Client: The target is the ATP synthase epsilon chain from Hyphomicrobiaceae: MAEFSFELVSPERVLMSESVEHVVLPGSEGLLGVLSGHSPAVVTLKPGVISVLSGSTVKRKIYVRGGFAEINPETVTVLAEHAVDTEAADKDAISSELSVAEEDLADASDDDARYIAQSAIDALKSL

The starting minibinder is: DRKLDYKIIQKVVEKIFKELGNKEKAFKIYKKEKEKILKKYKSKDLERQFKLLYKFLKYKYFN

In silico complex, binder last:
């Protein structure tokens, strides 16, 4: 299976840098699957889960909130403001992110803010 | 205005993407679009997303 370089960073540190076969990104307009050779793109990420797959098997799930992805045929770089590796995180970390998302929903002042907060809640509960 | 803030930012990102090979042009477009959009829309989320976009451009050109 062809691989490409996947890099996930926060503003101050690299969280993941690996050769991978397939990632699914939570793009603002929908889930975006990326394989080696994907045409160049830059996408805004909504709150959601990045899935790293090998074949049909999900190898890793990272929850992200606030981010951008640069996609090229041989590389994908994601900068995320918040990222939690759900395979490595304890349940307190996931619960904390859910509380933040629920507070965001309660504080939402318009339909766009509600949509974003609900998307985060739905993603976190799917874990 | 009830436009989805992520959709607005994505359009800015697409404009900058065309010039990612030219740091000076990319930052010029960033500054121009930030001024225009934050003047038109009063959204704390858009302000936050522009700050994050700036960090992304800094990472791109300095890493």
């Amino acid at each position: 299976m062809a691989e490409f370089s996947f890099e996930l960073v926060s503003p101050e540190r690299v969280l993941m840098s690996e050769s991978v076969e397939h990632v699914v990104l939570p793009g603002s307009e929908g889930l975006l699957g990326v394989l080696s050779g994907h045409s160049p793109a830059v996408v805004t990420l909504k709150p959601g889960v990045i899935s790293v797959l090998s074949g049909s098997t999900v190898k890793r799930k990272i929850y992200v909130r606030g981010g951008f992805a640069e996609i090229n045929p041989e590389t994908v770089t994601v900068l995320a403001e918040h990222a939690v590796d759900t395979e490595a995180a304890d349940k307190d970390a996931i619960s904390s992110e859910l509380s933040v998302a629920e507070e965001d929903l309660a504080d939402a002042s318009d339909d766009d803010a509600r949509y974003i907060a609900q998307s985060a809640i739905d993603a976190l509960k799917s874990l | 205005d009830r436009k989805l803030d992520y959709k607005i930012i994505q359009k800015v990102v697409e404009k900058i993407f065309k010039e990612l090979g030219n740091k000076e042009k990319a930052f010029k477009i960033y500054k121009k679009e930030k001024e225009k959009i934050l003047k038109k829309y009063k959204s704390k989320d858009l302000e936050r997303q522009f700050k994050l976009l700036y960090k992304f451009l800094k990472y791109k050109y300095f890493n």

Consultant: Every structure and binding effect here is a model's informed guess, computed rather than measured.

Client: Would a variant with binder mutations Lys3 to Arg and Leu53 to Arg outcompete the starting design?

Consultant: No, it is predicted to lose. Neither the loop change at 3 nor the third-helix change at 53 yields a reliable pose, and the start lacks one too, so contacts explain nothing. The start remains our reference.

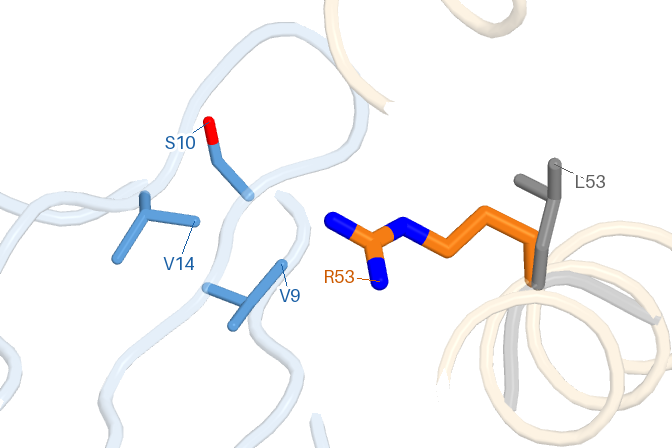
Leu53 to Arg near target Val9, Ser10 and Val14, with the old side chain gray, the new one orange and target residues blue. In every panel, a dashed line is a polar contact in that particular model; the text follows the consensus of the predictions, so the two can differ.

Client: Tell me if Gln10 to Ile, Arg48 to Met and Phe56 to Tyr compromise binding.

Consultant: Yes, predicted binding suffers. These helix mutations also leave the placement uncertain, and none can be singled out.

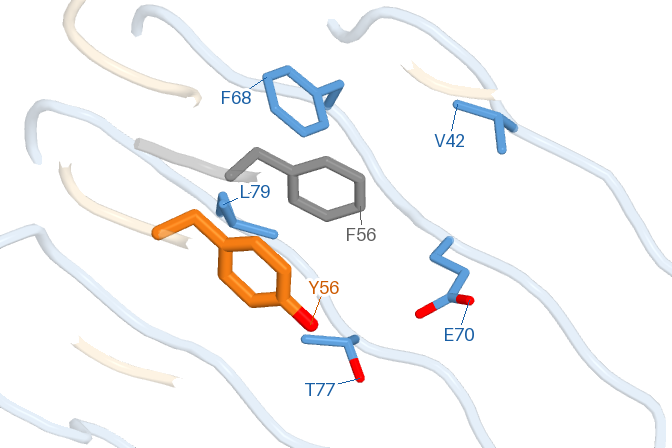
Phe56 to Tyr near target Val42, Phe68, Glu70, Thr77 and Leu79.

Client: Does Arg2 to Met improve or worsen binding?

Consultant: It greatly improves predicted binding and becomes the reference. A credible pose appears, with Met2, in the binder's opening loop, against target Ser28 and Glu29. An uncharged, greasy side chain may settle there more easily than arginine.

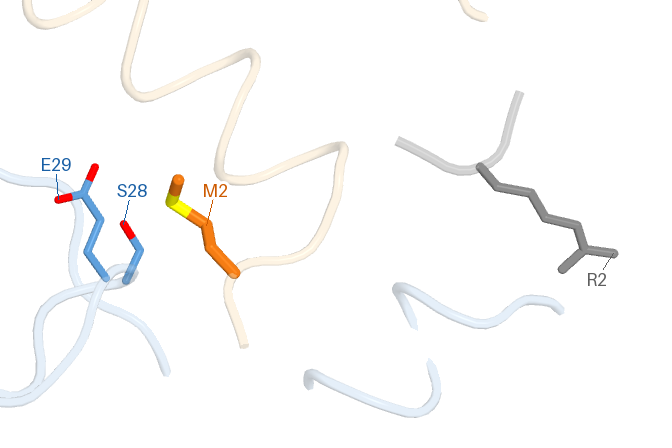
Arg2 to Met beside target Ser28 and Glu29.

Client: Do Met2 to Pro and Asp45 to Asn favour binding or disfavour it?

Consultant: They favour it in the model, and both carry forward. Position 2 moves onto the target's helical Asp111 and Tyr115. In the binder's third helix, Asn45 still touches target Ile116 but sheds a negative charge near target Asp110, plausibly easing repulsion. Binder Phe56 gains target Ala69, while binder Asp1 loses a backbone hydrogen bond to Tyr115. Either mutation could be responsible.

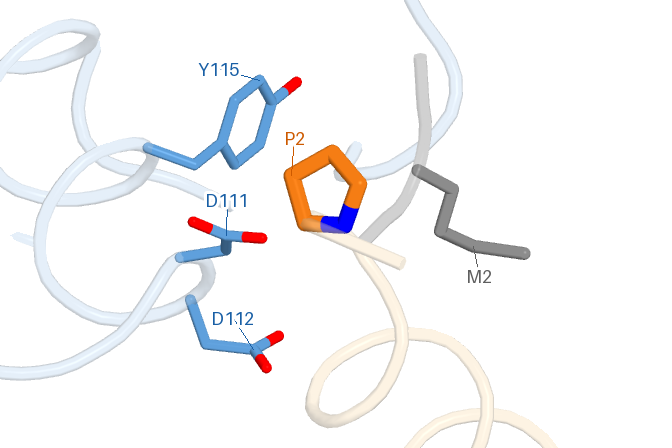
Met2 to Pro beside target Asp111, Asp112 and Tyr115.

Client: Is Pro2 to Asn expected to enhance or reduce affinity?

Consultant: It is expected to reduce it. Asn2 keeps target Asp111 but loses Tyr115, perhaps because a polar amide suits that aromatic ring less well than a nonpolar side chain.

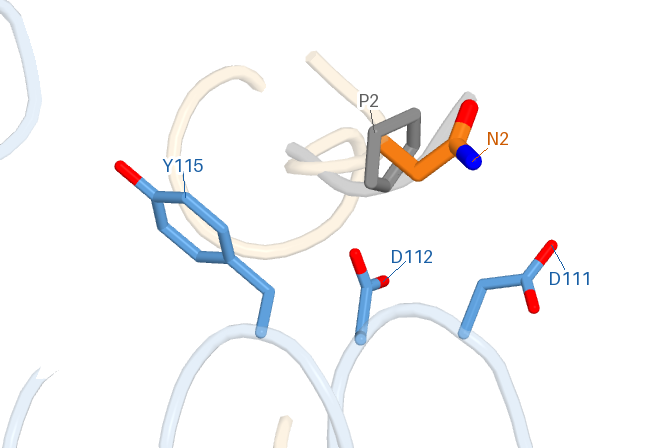
Pro2 to Asn beside target Asp111, Asp112 and Tyr115.

Client: Would the Gln10 to Asn variant outcompete the reference?

Consultant: Yes, the prediction says so, and it takes over as reference. From the first helix, Gln10 hydrogen-bonds to target Thr44 and the backbone of Val42 and Thr44. Asn10 instead links Thr44 and Ser28, suggesting the shorter amide fits better between those hydroxyl-bearing residues. Binder Lys55 also gains target Leu79, although binder Ile9 loses Thr44.

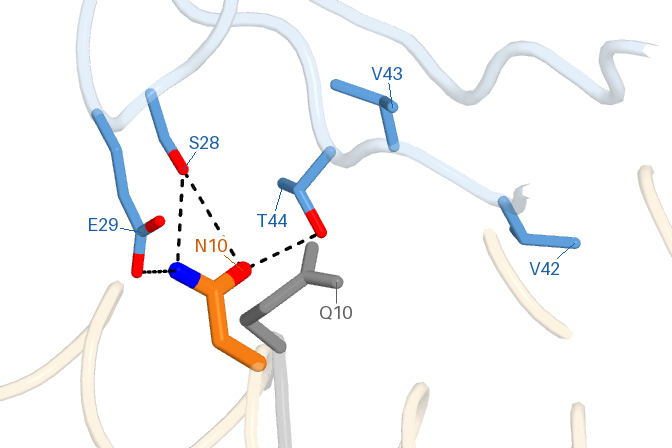
Gln10 to Asn among target Ser28, Glu29, Val42, Val43 and Thr44.

Client: Tell me if Pro2 to Arg with Asn10 to Lys compromises binding.

Consultant: Yes, severely, as modelled. The pose becomes unreliable, leaving no dependable replacement for Pro2's contact with target Asp111 or Asn10's hydrogen bonds. Arg2 also accompanies the earlier uncertain poses, but the long, charged Lys10 could share the blame.

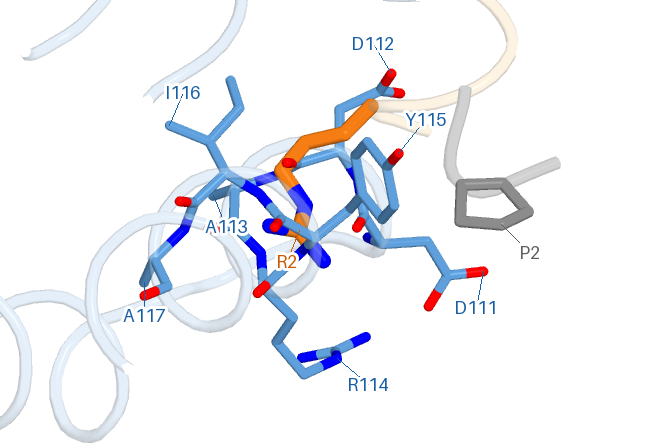
Pro2 to Arg near the target stretch from Asp111 to Ala117.

Client: Does Lys3 to Gly improve or worsen binding?

Consultant: Neither; it looks neutral in the prediction, so Lys3 stays. The loop trades lysine's packing on target Tyr115 for a backbone hydrogen bond to Asp112. Binder Asp1 bonds to target Asp111 and Pro2 touches Tyr115, but binder Arg48 nears the like-charged target Arg65. These shifts may cancel.

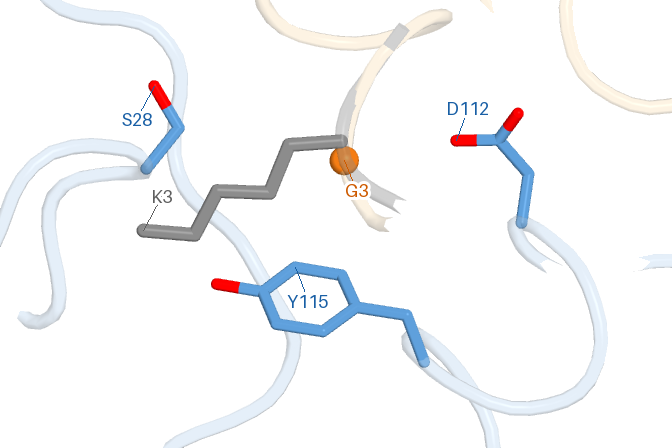
Lys3 to Gly near target Ser28, Asp112 and Tyr115.

Client: Do Asp5 to Ser, Lys32 to Glu and Lys55 to Glu favour binding or disfavour it?

Consultant: The model favours them, and all three join the reference. In the first helix, Ser5 keeps the backbone hydrogen bond to target Asp112 and replaces like-charge repulsion with another hydrogen bond. That is a plausible cause, though not isolated. Position 32, in the second helix, makes no lasting target contact either way, and position 55 still rests on target Pro11 and Leu79. Binder Pro2 and Phe56 gain target Tyr115 and Leu79, respectively.

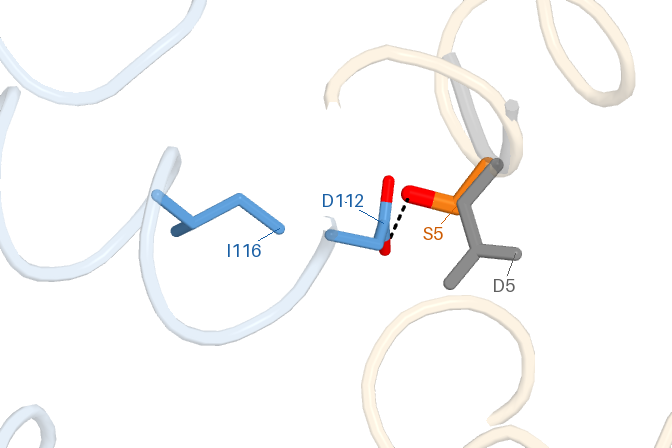
Asp5 to Ser beside target Asp112 and Ile116.

Client: Is Gln49 to Met expected to enhance or reduce affinity?

Consultant: It is expected to do neither, so Gln49 stays. This third-helix glutamine only grazes target Thr44 and Phe68, and methionine only grazes Phe68 and Ile116, probably too lightly to matter. Binder Arg48 loses its hydrogen bond to the target's Arg65 backbone without evident cost.

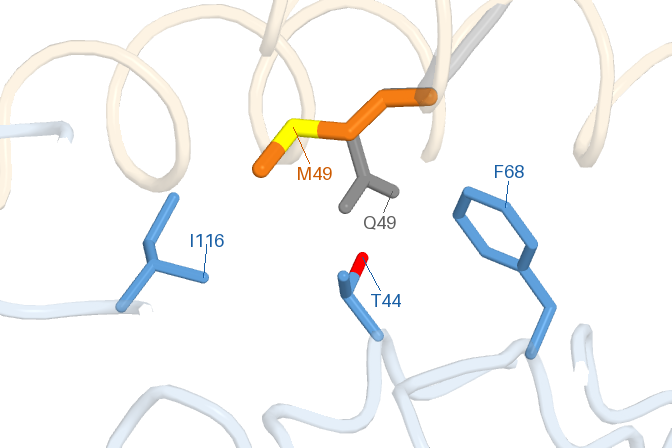
Gln49 to Met near target Thr44, Phe68 and Ile116.

Client: Would the Pro2 to Ala variant outcompete the reference?

Consultant: Plausibly not; they are predicted to be evenly matched, and we keep proline. Both touch target Asp111 and Tyr115, so a small nonpolar side chain seems sufficient without proline's rigid ring.

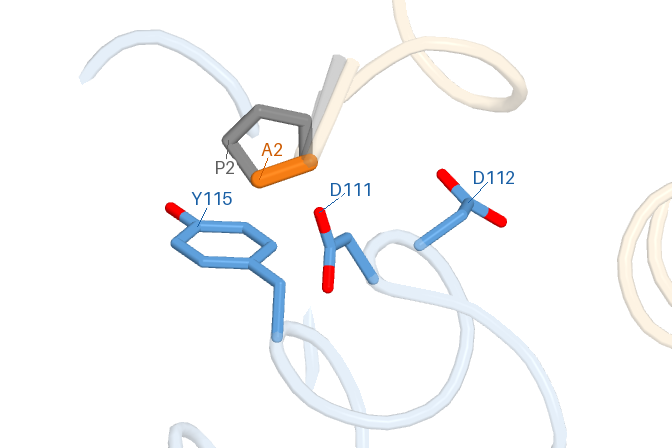
Pro2 to Ala beside target Asp111, Asp112 and Tyr115.

Client: Tell me if Asp1 to Asn, Arg48 to Glu and Phe56 to Met compromise binding.

Consultant: Yes, predicted binding falls sharply, and no trustworthy pose remains. Asp1 only brushes target Asp112, but the other two are well engaged. Arg48 forms a salt bridge with target Glu81, which a glutamate would tend to repel. Phe56 covers target Val42, Phe68, Ala69, Glu70 and Leu79, a broad strand surface that flexible methionine may fill poorly. Either loss could be decisive.

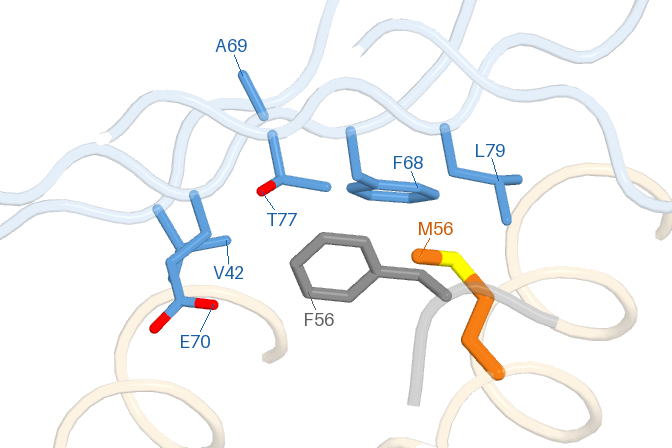
Phe56 to Met near target Val42, Phe68, Ala69, Glu70, Thr77 and Leu79.

Client: Do Lys3 to Tyr, Glu55 to Arg and Lys60 to Asn improve or worsen binding?

Consultant: They worsen it greatly in the model. Tyr3 still touches target Tyr115. Arg55 keeps target Pro11 and bonds to its backbone, but leaves Leu79. Near the third helix's end, the short, neutral Asn60 gives up lysine's salt bridge with target Glu70. Binder Leu4, Leu20 and Tyr59 also lose contacts with target Asp112, Glu70 and Glu7, respectively. The salt bridge is one suspect among several.

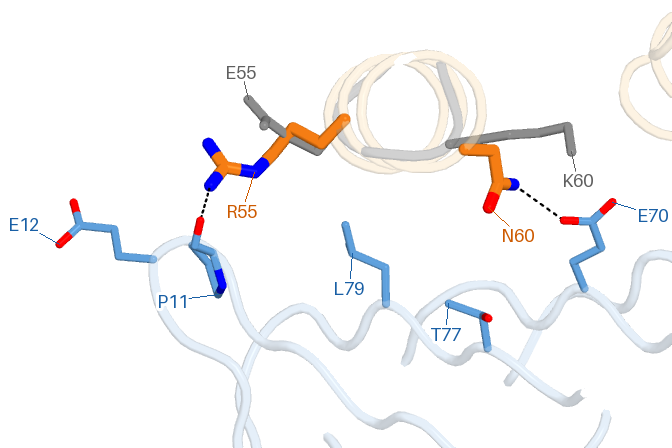
Glu55 to Arg and Lys60 to Asn near target Pro11, Glu12, Glu70, Thr77 and Leu79.

Client: Do Leu52 to His and Tyr59 to Val favour binding or disfavour it?

Consultant: They strongly disfavour it, by prediction. Leu52 lies on target Gly67, Phe68, Leu79 and Glu81; the more polar histidine hydrogen-bonds to Glu81 but loses Gly67 and Leu79. Tyr59 hydrogen-bonds to target Glu7 and covers Val9 and Thr77, whereas little valine just skims Val9 and Leu79. Both mutations thin the third helix's packing, which probably outweighs the new bond.

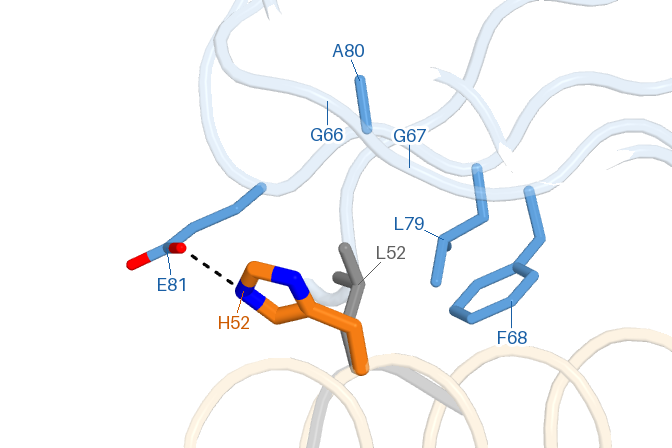
Leu52 to His among target Gly66, Gly67, Phe68, Leu79, Ala80 and Glu81.

Client: Is Tyr6 to Gln expected to enhance or reduce affinity?

Consultant: A reduction is expected. From the first helix, Tyr6 spans target Ser28, Thr44, Lys46, Tyr115 and Ile116. Glutamine keeps only Ser28 and Ile116, suggesting a broad ring is needed to reach across the target's loops and helix. Binder Leu20 and Tyr59 lose packing too.

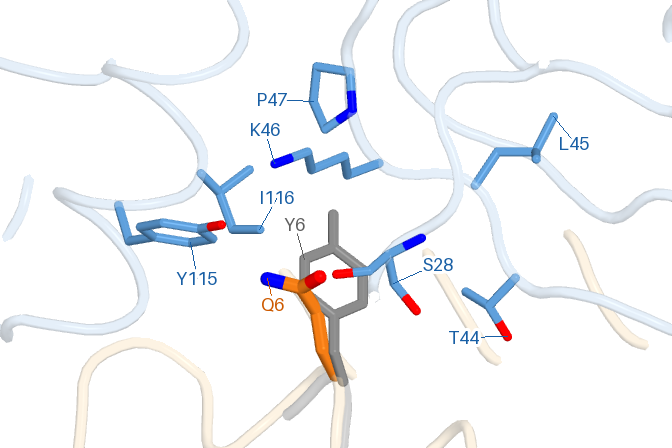
Tyr6 to Gln among target Ser28, Thr44, Leu45, Lys46, Pro47, Tyr115 and Ile116.

Client: Would a variant with Phe17 to Met and Leu52 to Phe outcompete the reference?

Consultant: No, it is predicted to lose. In the first helix, Met17 keeps target Ala41 and Val42 but loses Pro40. Phe52 gains target Pro11 yet, like histidine, loses Gly67 and Leu79, so leucine's branched shape may fit better than a ring. Binder Leu20, Arg48 and Tyr59 also lose contacts, and the two mutations' effects cannot be separated.

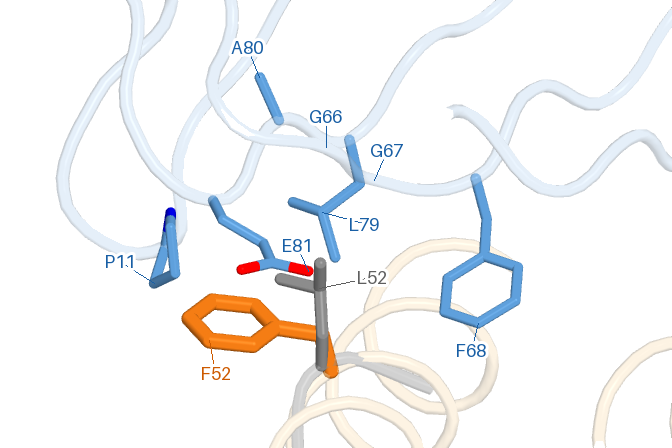
Leu52 to Phe among target Pro11, Gly66, Gly67, Phe68, Leu79, Ala80 and Glu81.

Client: Which design comes out best overall?

Consultant: The reference carrying Pro2, Ser5, Asn10, Glu32, Asn45 and Glu55. It has a confidently modelled interface and far better predicted binding than the start.

Its sequence is: DPKLSYKIINKVVEKIFKELGNKEKAFKIYKEEKEKILKKYKSKNLERQFKLLYEFLKYKYFN

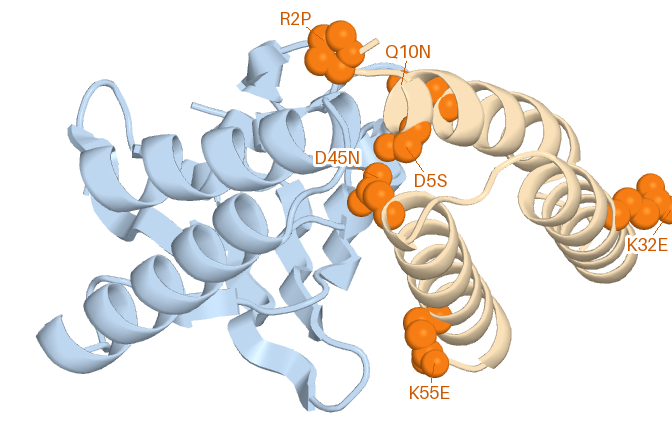
The final complex, with the target pale blue, the binder pale orange and side chains that differ from the start as orange spheres.

Client: What does this target want from a binder?

Consultant: The predictions favour nonpolar coverage of the target's strands around Val42, Phe68 and Leu79, supplied by binder Ile9, Val13, Phe17, Leu52, Leu53 and Phe56. They favour broad aromatic side chains at binder positions 6 and 59, a small nonpolar one at 2, and a short amide at 10 for target Ser28 and Thr44.

Charges should apparently complement the target's acidic residues: binder Arg48 pairs with Glu81 and Lys60 with Glu70, while neutral Ser5 and Asn45 sit near Asp112 and Asp110. Positions 3 and 49 tolerate the single changes tried.

The predictions argue against arginine or asparagine at 2, rings at 52, shrinking the interface aromatics and breaking the salt bridges, though much of that evidence comes from combined mutations.